Client: The target is a DUF3060 domain-containing protein from Mycolicibacterium: MAAAGVIALPLALTVGMPGAAAKNGDTHVTGQGIEQTLDCNNSTLFVNGTDIHVNALGTCWAVTVQGSSNVVVADNVINDITVYGYDQTVFYKNGDPLLVDRGRELQMTNQIARVPA

The starting binder is this nanobody, numbered sequentially along its chain: QVQLVESGGGLVQAGGSLRLSCAASGSVSSLNMIGWYRQAPGKERELVAAIIISHGVLYYADSVKGRFTISRDNAKNTVYLQMNSLKPEDTAVYYCAARDRYSDTTYWGQGTQVTVSS

Modelled complex:
Amino acid sequence: MAAAGVIALPLALTVGMPGAAAKNGDTHVTGQGIEQTLDCNNSTLFVNGTDIHVNALGTCWAVTVQGSSNVVVADNVINDITVYGYDQTVFYKNGDPLLVDRGRELQMTNQIARVPA
Amino acid sequence: QVQLVESGGGLVQAGGSLRLSCAASGSVSSLNMIGWYRQAPGKERELVAAIIISHGVLYYADSVKGRFTISRDNAKNTVYLQMNSLKPEDTAVYYCAARDRYSDTTYWGQGTQVTVSS
Repeated sequence: MAAAGVIALPLALTVGMPGAAAKNGDTHVTGQGIEQTLDCNNSTLFVNGTDIHVNALGTCWAVTVQGSSNVVVADNVINDITVYGYDQTVFYKNGDPLLVDRGRELQMTNQIARVPA
Repeated sequence: QVQLVESGGGLVQAGGSLRLSCAASGSVSSLNMIGWYRQAPGKERELVAAIIISHGVLYYADSVKGRFTISRDNAKNTVYLQMNSLKPEDTAVYYCAARDRYSDTTYWGQGTQVTVSS
């Protein structure tokens, strides 16, 4: 187990960097027809399924949505919003995340948009 | 293609109410969102309320929550915005907009003026 700082080096690279706050784990909402309001608490929100509606309060480090016809409304997203599948909607009120719509590569339409708070 | 026709704007005193209507015609089965934007003088157009058709989820901007209600009459392909407790800051041109599911196209109405006097 050679590199003395291999694991520590990745952690050290995230520590002390301005604007590079570490994420606080993952939050998962998985299923069908779920409606949920939650505090993202700087986690990455993963939404996987069909006809899910999440009202994500507070700050999400990132939002990843997979499946179909899911709706996420997020207060604040820091790093990225990534969407797989089709007919997904992600509204975000604050933040400057990287927007990645993987459905568009397959000519599937999703909506990722900044909306008023 | 989709055509949107707004009606119901006008002059109203503060505290009053108005109801806007947006009649949609054409290829309406492909829409995944319909809603209302507004644009005040010197400001950017902003989303006020919307219906996300695939889920039936309603969105409202914080500035209008509790005062505005969006609704849809599917038989008439018409969306309404009931605006209660109007304030001078609600003064703007209100636009109906609809988003196509398949083409990423947004259709716009011509707009209707809402003026709230103090």

Consultant: All structures and binding effects here are predictions from modelled interfaces, not measurements.

Client: The first mutant combines S54Y and Y59L in CDR2. S54 grazes target D87, while Y59 rests against target F91 and V115 and hydrogen-bonds to the P116 backbone. Does it bind more tightly?

Consultant: No, predicted binding is weaker, and no reliable pose emerges. Leucine lacks tyrosine's ring and hydroxyl, which may matter, but either mutation could be responsible.

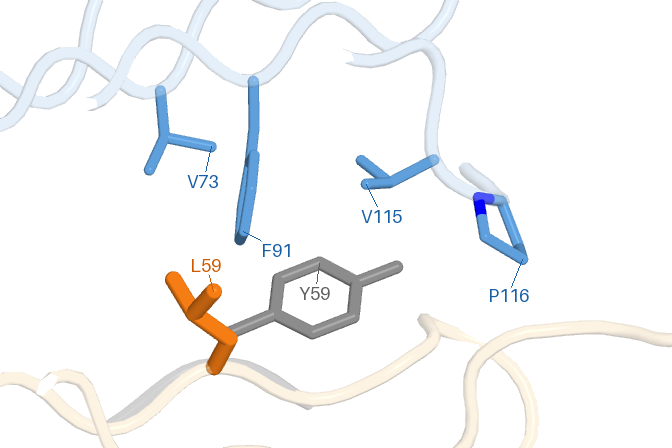
Y59L near target F91, V115 and P116, with the old side chain gray, the new one orange and target residues blue. Only one of the repeated predictions is pictured each time, with dashes for its possible hydrogen bonds; the text counts only contacts that most of the models share.

Client: Next come N32V, V57E and R99T, one per CDR. N32 brushes target D87, V57 lies against target H53 and V71, and R99 hydrogen-bonds to target Q111 near the like-charged R104. Is the effect on affinity positive, negative or null?

Consultant: Strongly negative in the prediction, with no dependable pose. Putting a charge against target V71 is one plausible cost.

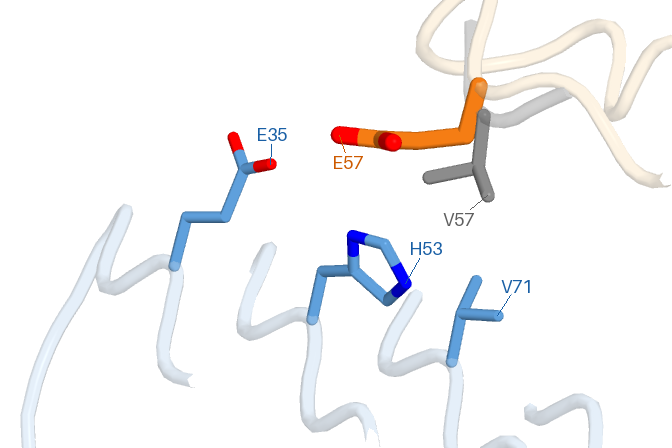
V57E beside target E35, H53 and V71.

Client: Is the binder worse with N32F and Y59A, which change the light touch on target D87 and the ring against target F91 and V115?

Consultant: Yes, it is predicted to bind far worse. Its placement is uncertain, but alanine probably leaves that hydrophobic patch uncovered.

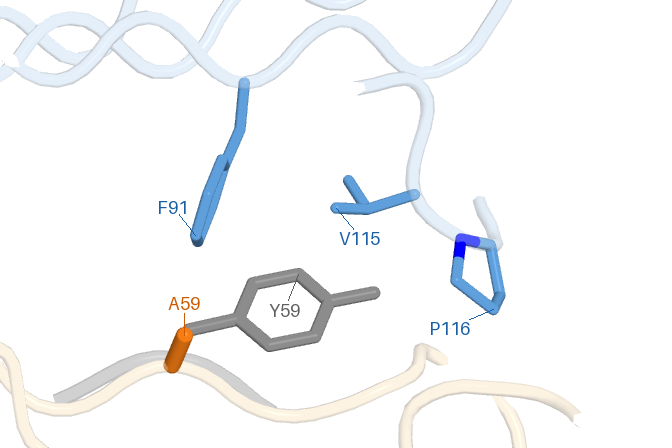
Y59A beside target F91, V115 and P116.

Client: In CDR3, R101 forms a salt bridge with target D87 and a backbone hydrogen bond to target T109. Is R101N beneficial?

Consultant: No, it is computed to be highly detrimental, leaving no convincing pose. Short, neutral asparagine cannot replace the salt bridge, which likely anchors this loop.

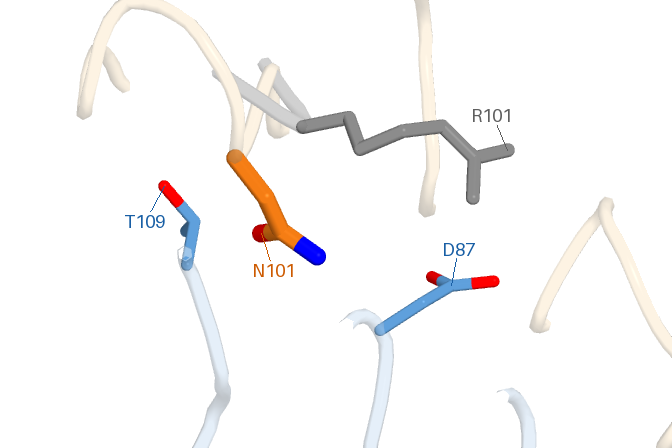
R101N beside target D87 and T109.

Client: M33 in CDR1 leans on target F91, and R99 on target Q111. Do M33Q and R99Y tighten binding?

Consultant: No, modelled binding is far weaker, with no trustworthy pose. Losing methionine's hydrophobic contact or arginine's hydrogen bond could explain it.

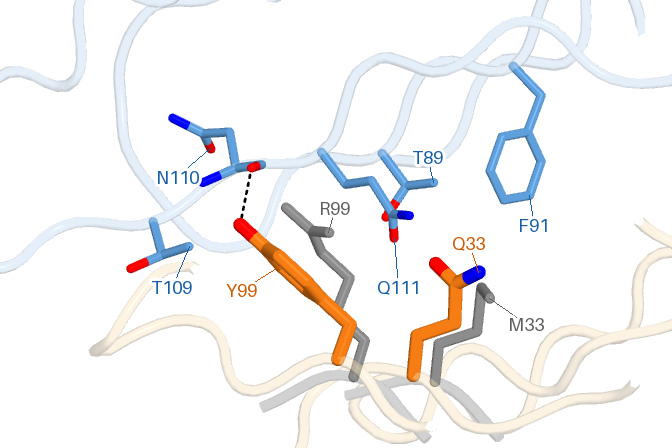
M33Q and R99Y near target F91, T109 and Q111.

Client: What is the effect of R99E, D100E and D104E? R99 contacts target Q111, D100 skims target T109, and D104 makes a salt bridge with target R104.

Consultant: Sharply negative for predicted affinity. The pose is unresolved, so I can only suggest that a more acidic loop with longer carboxylate side chains fits poorly.

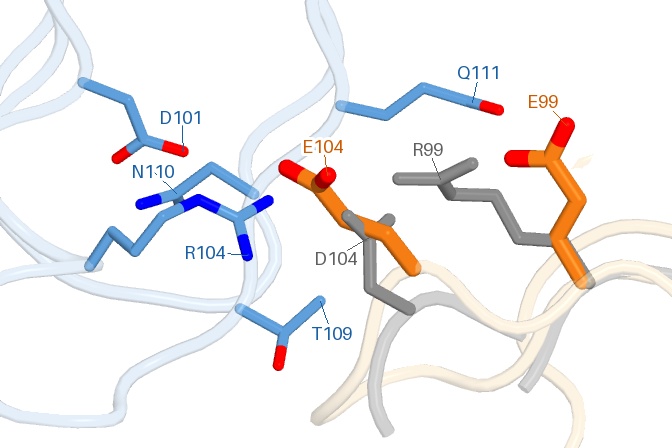
R99E and D104E near target D101, R104 and Q111.

Client: Do M33Q and H55N make a worse binder? M33 meets target F91, and H55 in CDR2 sits against the target's D51, I52 and V71.

Consultant: Yes, far worse by prediction, without a settled pose. Two polar amides may pack less well than the side chains they replace.

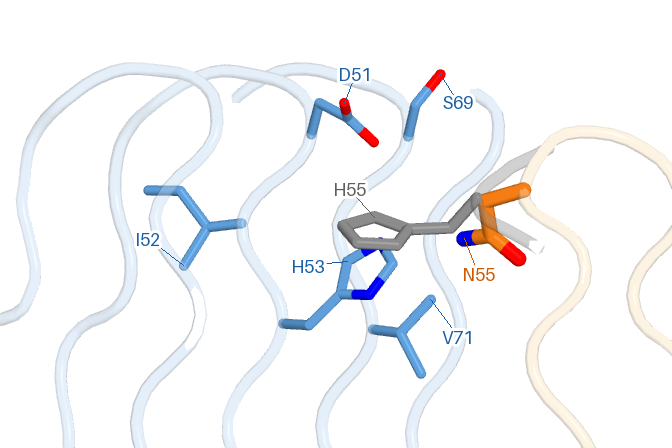
H55N beside target D51, I52 and V71.

Client: Can Y59F, R101N and S103N be considered helpful? Y59 bonds to the target's P116 backbone, R101 pairs with target D87, and S103 hardly reaches target T109.

Consultant: No, they are expected to harm binding greatly, and placement is unreliable. R101N does similar damage alone, so this says little about losing tyrosine's hydroxyl.

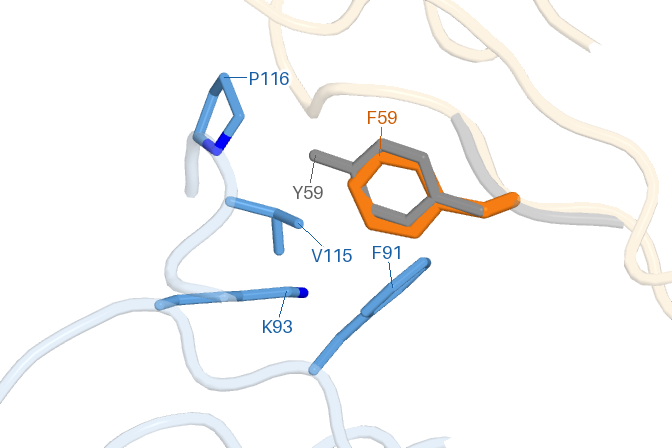
Y59F beside target F91, V115 and P116.

Client: The binder's I52, in CDR2, nestles against target V71, T89 and F91. Does the I52H mutant bind more tightly?

Consultant: No, computed binding is much weaker, with no clear pose. A flat, polar imidazole probably suits this largely hydrophobic patch poorly. The starting nanobody remains the best design so far.

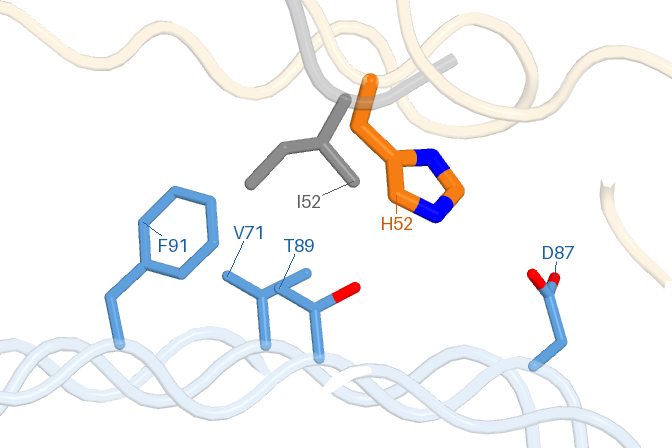
I52H beside target V71, T89 and F91.

Client: S54 makes only glancing contact with target D87. Is the effect of S54K positive, negative or null?

Consultant: Positive for predicted affinity, so this becomes the best design so far. K54 forms a salt bridge with target D51, and both lies against and hydrogen-bonds to target S69. Lysine's reach and charge likely recruit partners that serine misses. Elsewhere, binder R99 moves away from target R104 and switches its hydrogen bond from target Q111 to the N110 backbone, while binder Y102 loses its bond to target T109.

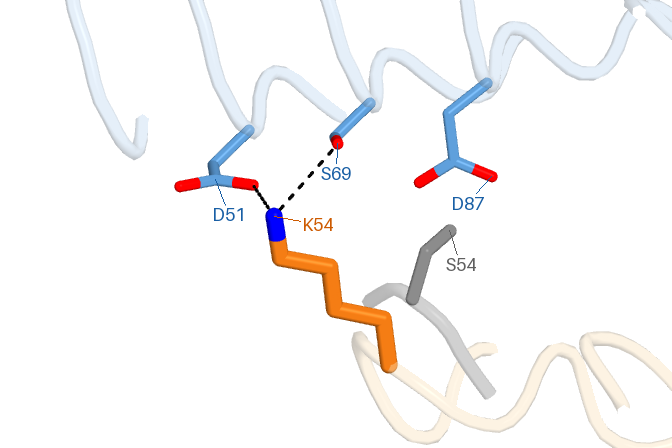
S54K beside target D51, S69 and D87.

Client: Is that design worse after K54Y, R99K and Y102H? K54 holds target D51 and S69, R99 contacts target N110 and Q111, and Y102 now just brushes target T109.

Consultant: Yes, it is predicted to bind much worse and has no credible pose. Giving up lysine's interactions at position 54 may contribute.

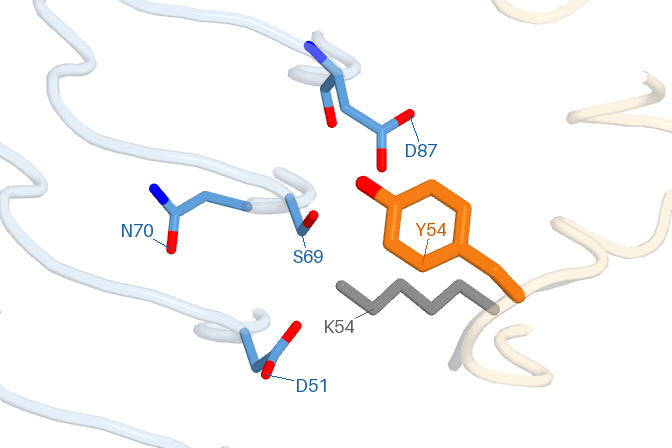
K54Y beside target D51, S69 and D87.

Client: Y59 covers target F91, V115 and P116 and bonds to the P116 backbone. Is Y59R alone beneficial?

Consultant: No, it is very detrimental to modelled binding, and the pose is uncertain. These nonpolar residues presumably prefer an aromatic ring to a flexible, charged chain.

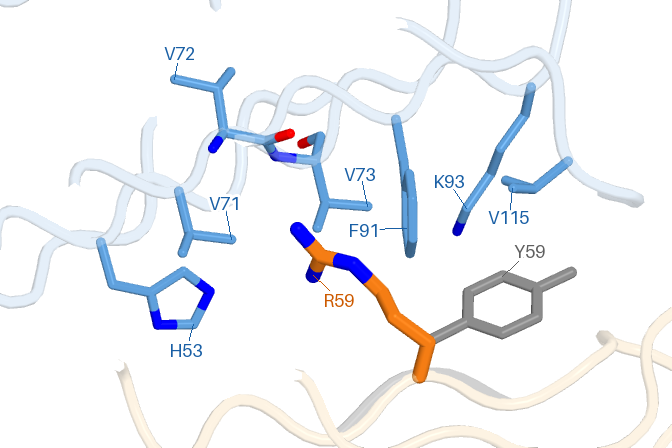
Y59R beside target F91, K93 and V115.

Client: Do K54I and Y59V give tighter binding? They replace the lysine paired with target D51 and the ring over target F91, V115 and P116.

Consultant: No, expected binding is far weaker, with no dependable placement. Hydrophobicity alone seems insufficient, as neither branched side chain can supply the original's hydrogen bond.

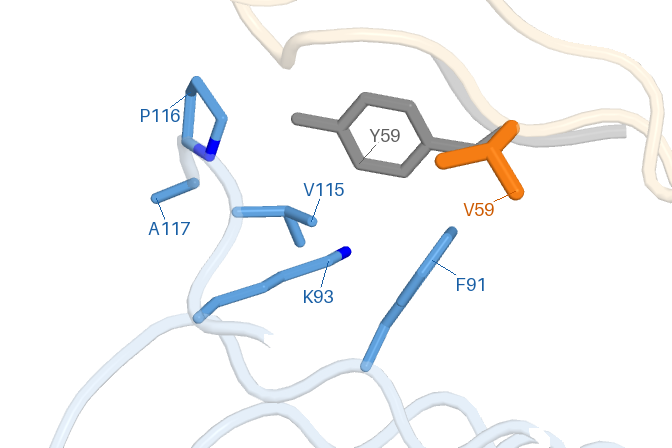
Y59V beside target F91, V115 and P116.

Client: N32 still scarcely contacts target D87. Which way does N32Q move affinity?

Consultant: Steeply downward, as predicted here. Q32 meets target F91 and hydrogen-bonds to target Q111, but the binder shifts. Its framework residue L47 leaves target V115, Y59 leaves target F91, and R99 loses its bond to target N110. The new contacts apparently cost more than they provide.

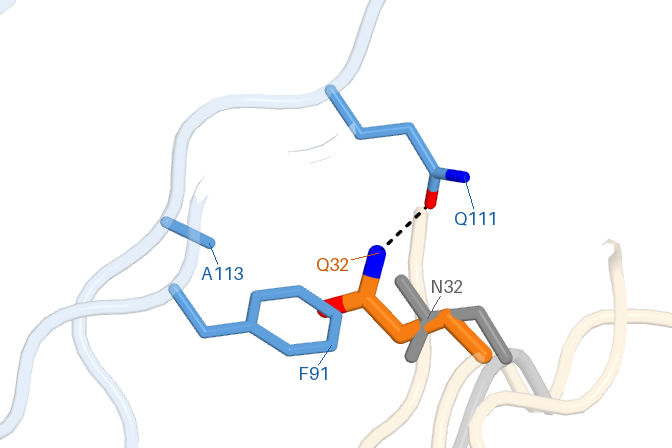
N32Q beside target F91, Q111 and A113.

Client: Does adding N32K, M33Q and D104Y worsen the S54K design? There, N32 grazes target D87, M33 rests on target F91, and D104 only skims target T109.

Consultant: No, it is predicted to bind better, and all three carry forward. K32 forms a salt bridge with target D87 and hydrogen bonds to target T89 and the Q88 backbone. Y104 lies against target R104 and T109, bonding to target D101 and the M108 and N110 backbones. Q33 makes little contact. Binder Y102 regains its bond to target T109, while binder R99 and R101 each lose a hydrogen bond. The lysine and tyrosine plausibly outweigh those losses, though neither is tested alone.

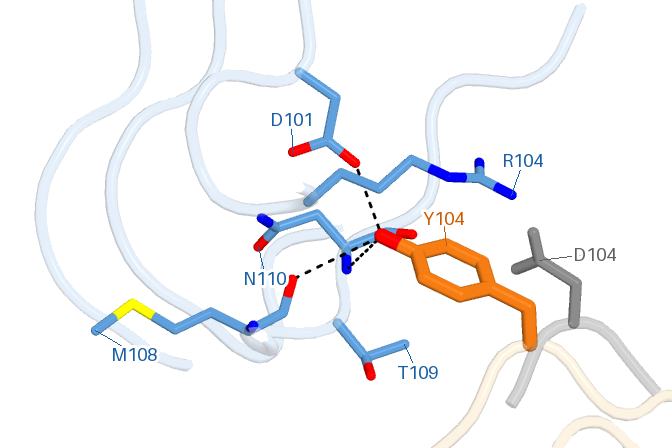
D104Y beside target D101, R104, M108, T109 and N110.

Client: Can H55S and R99Y be regarded as beneficial? H55 now contacts target D51, S69 and V71, bonding to the S69 backbone, and R99 leans on target Q111.

Consultant: Yes, the predicted benefit is large, and both are kept. S55 only grazes target V71, and Y99 rests on target Q111. Binder K32 gains contact with Q111 and bonds to the target's D87 and T109 backbones. Meanwhile, binder K54 loses its salt bridge, R101 its packing against target D87, and Y102 its bond to target T109. Removing arginine's charge may let K32 settle better, but the contacts do not clearly explain so large a gain.

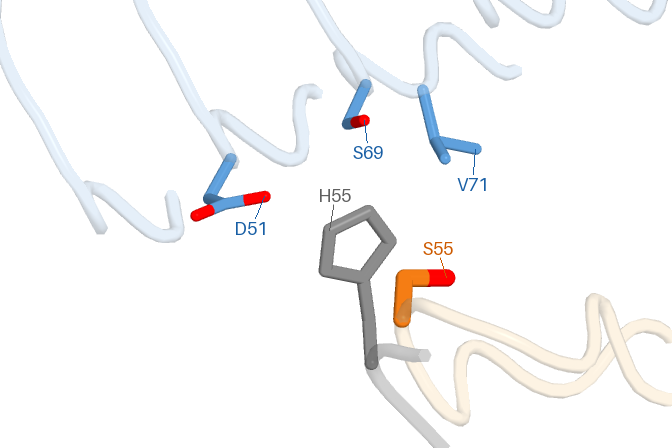
H55S beside target D51, S69 and V71.

Client: Which design is best overall?

Consultant: The one carrying N32K, M33Q, S54K, H55S, R99Y and D104Y. Its interface is modelled with confidence, and it is predicted to bind far better than the start: QVQLVESGGGLVQAGGSLRLSCAASGSVSSLKQIGWYRQAPGKERELVAAIIIKSGVLYYADSVKGRFTISRDNAKNTVYLQMNSLKPEDTAVYYCAAYDRYSYTTYWGQGTQVTVSS

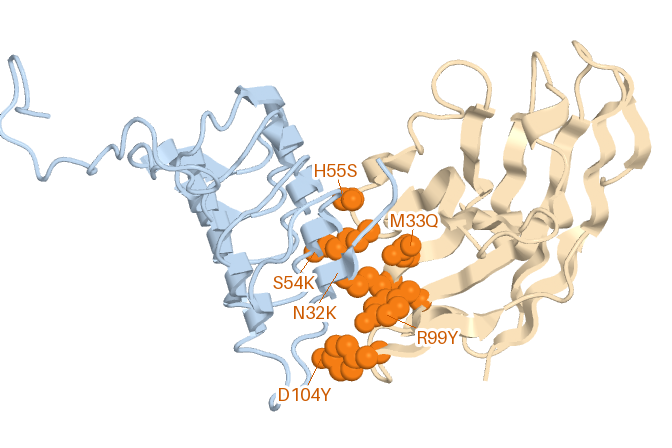
The final complex, with the target pale blue, the binder pale orange and side chains that differ from the start as orange spheres.

Client: What does this target want from a binder?

Consultant: The predictions favor a hydrophobic center in CDR2: isoleucine at 52 against target V71, T89 and F91, tyrosine at 59 over target F91, V115 and P116, and probably valine at 57. Binder L47 and D62 also contact the target's C-terminal end, though neither is varied.

Around that center, they favor long, positive side chains: R101 and K32 facing target D87, and K54 reaching target S69, with its salt bridge to D51 apparently dispensable. Tyrosines at 99 and 104 suit target Q111 and R104, alongside Q33 and a small S55, but that evidence comes only from combinations. Context matters, since M33Q and R99Y fare badly as a pair in the starting binder yet both belong to the best design.

The predictions argue against histidine at 52, replacing Y59, removing the charge at 101, and glutamine at 32, whose added contacts come with a shift away from the existing packing.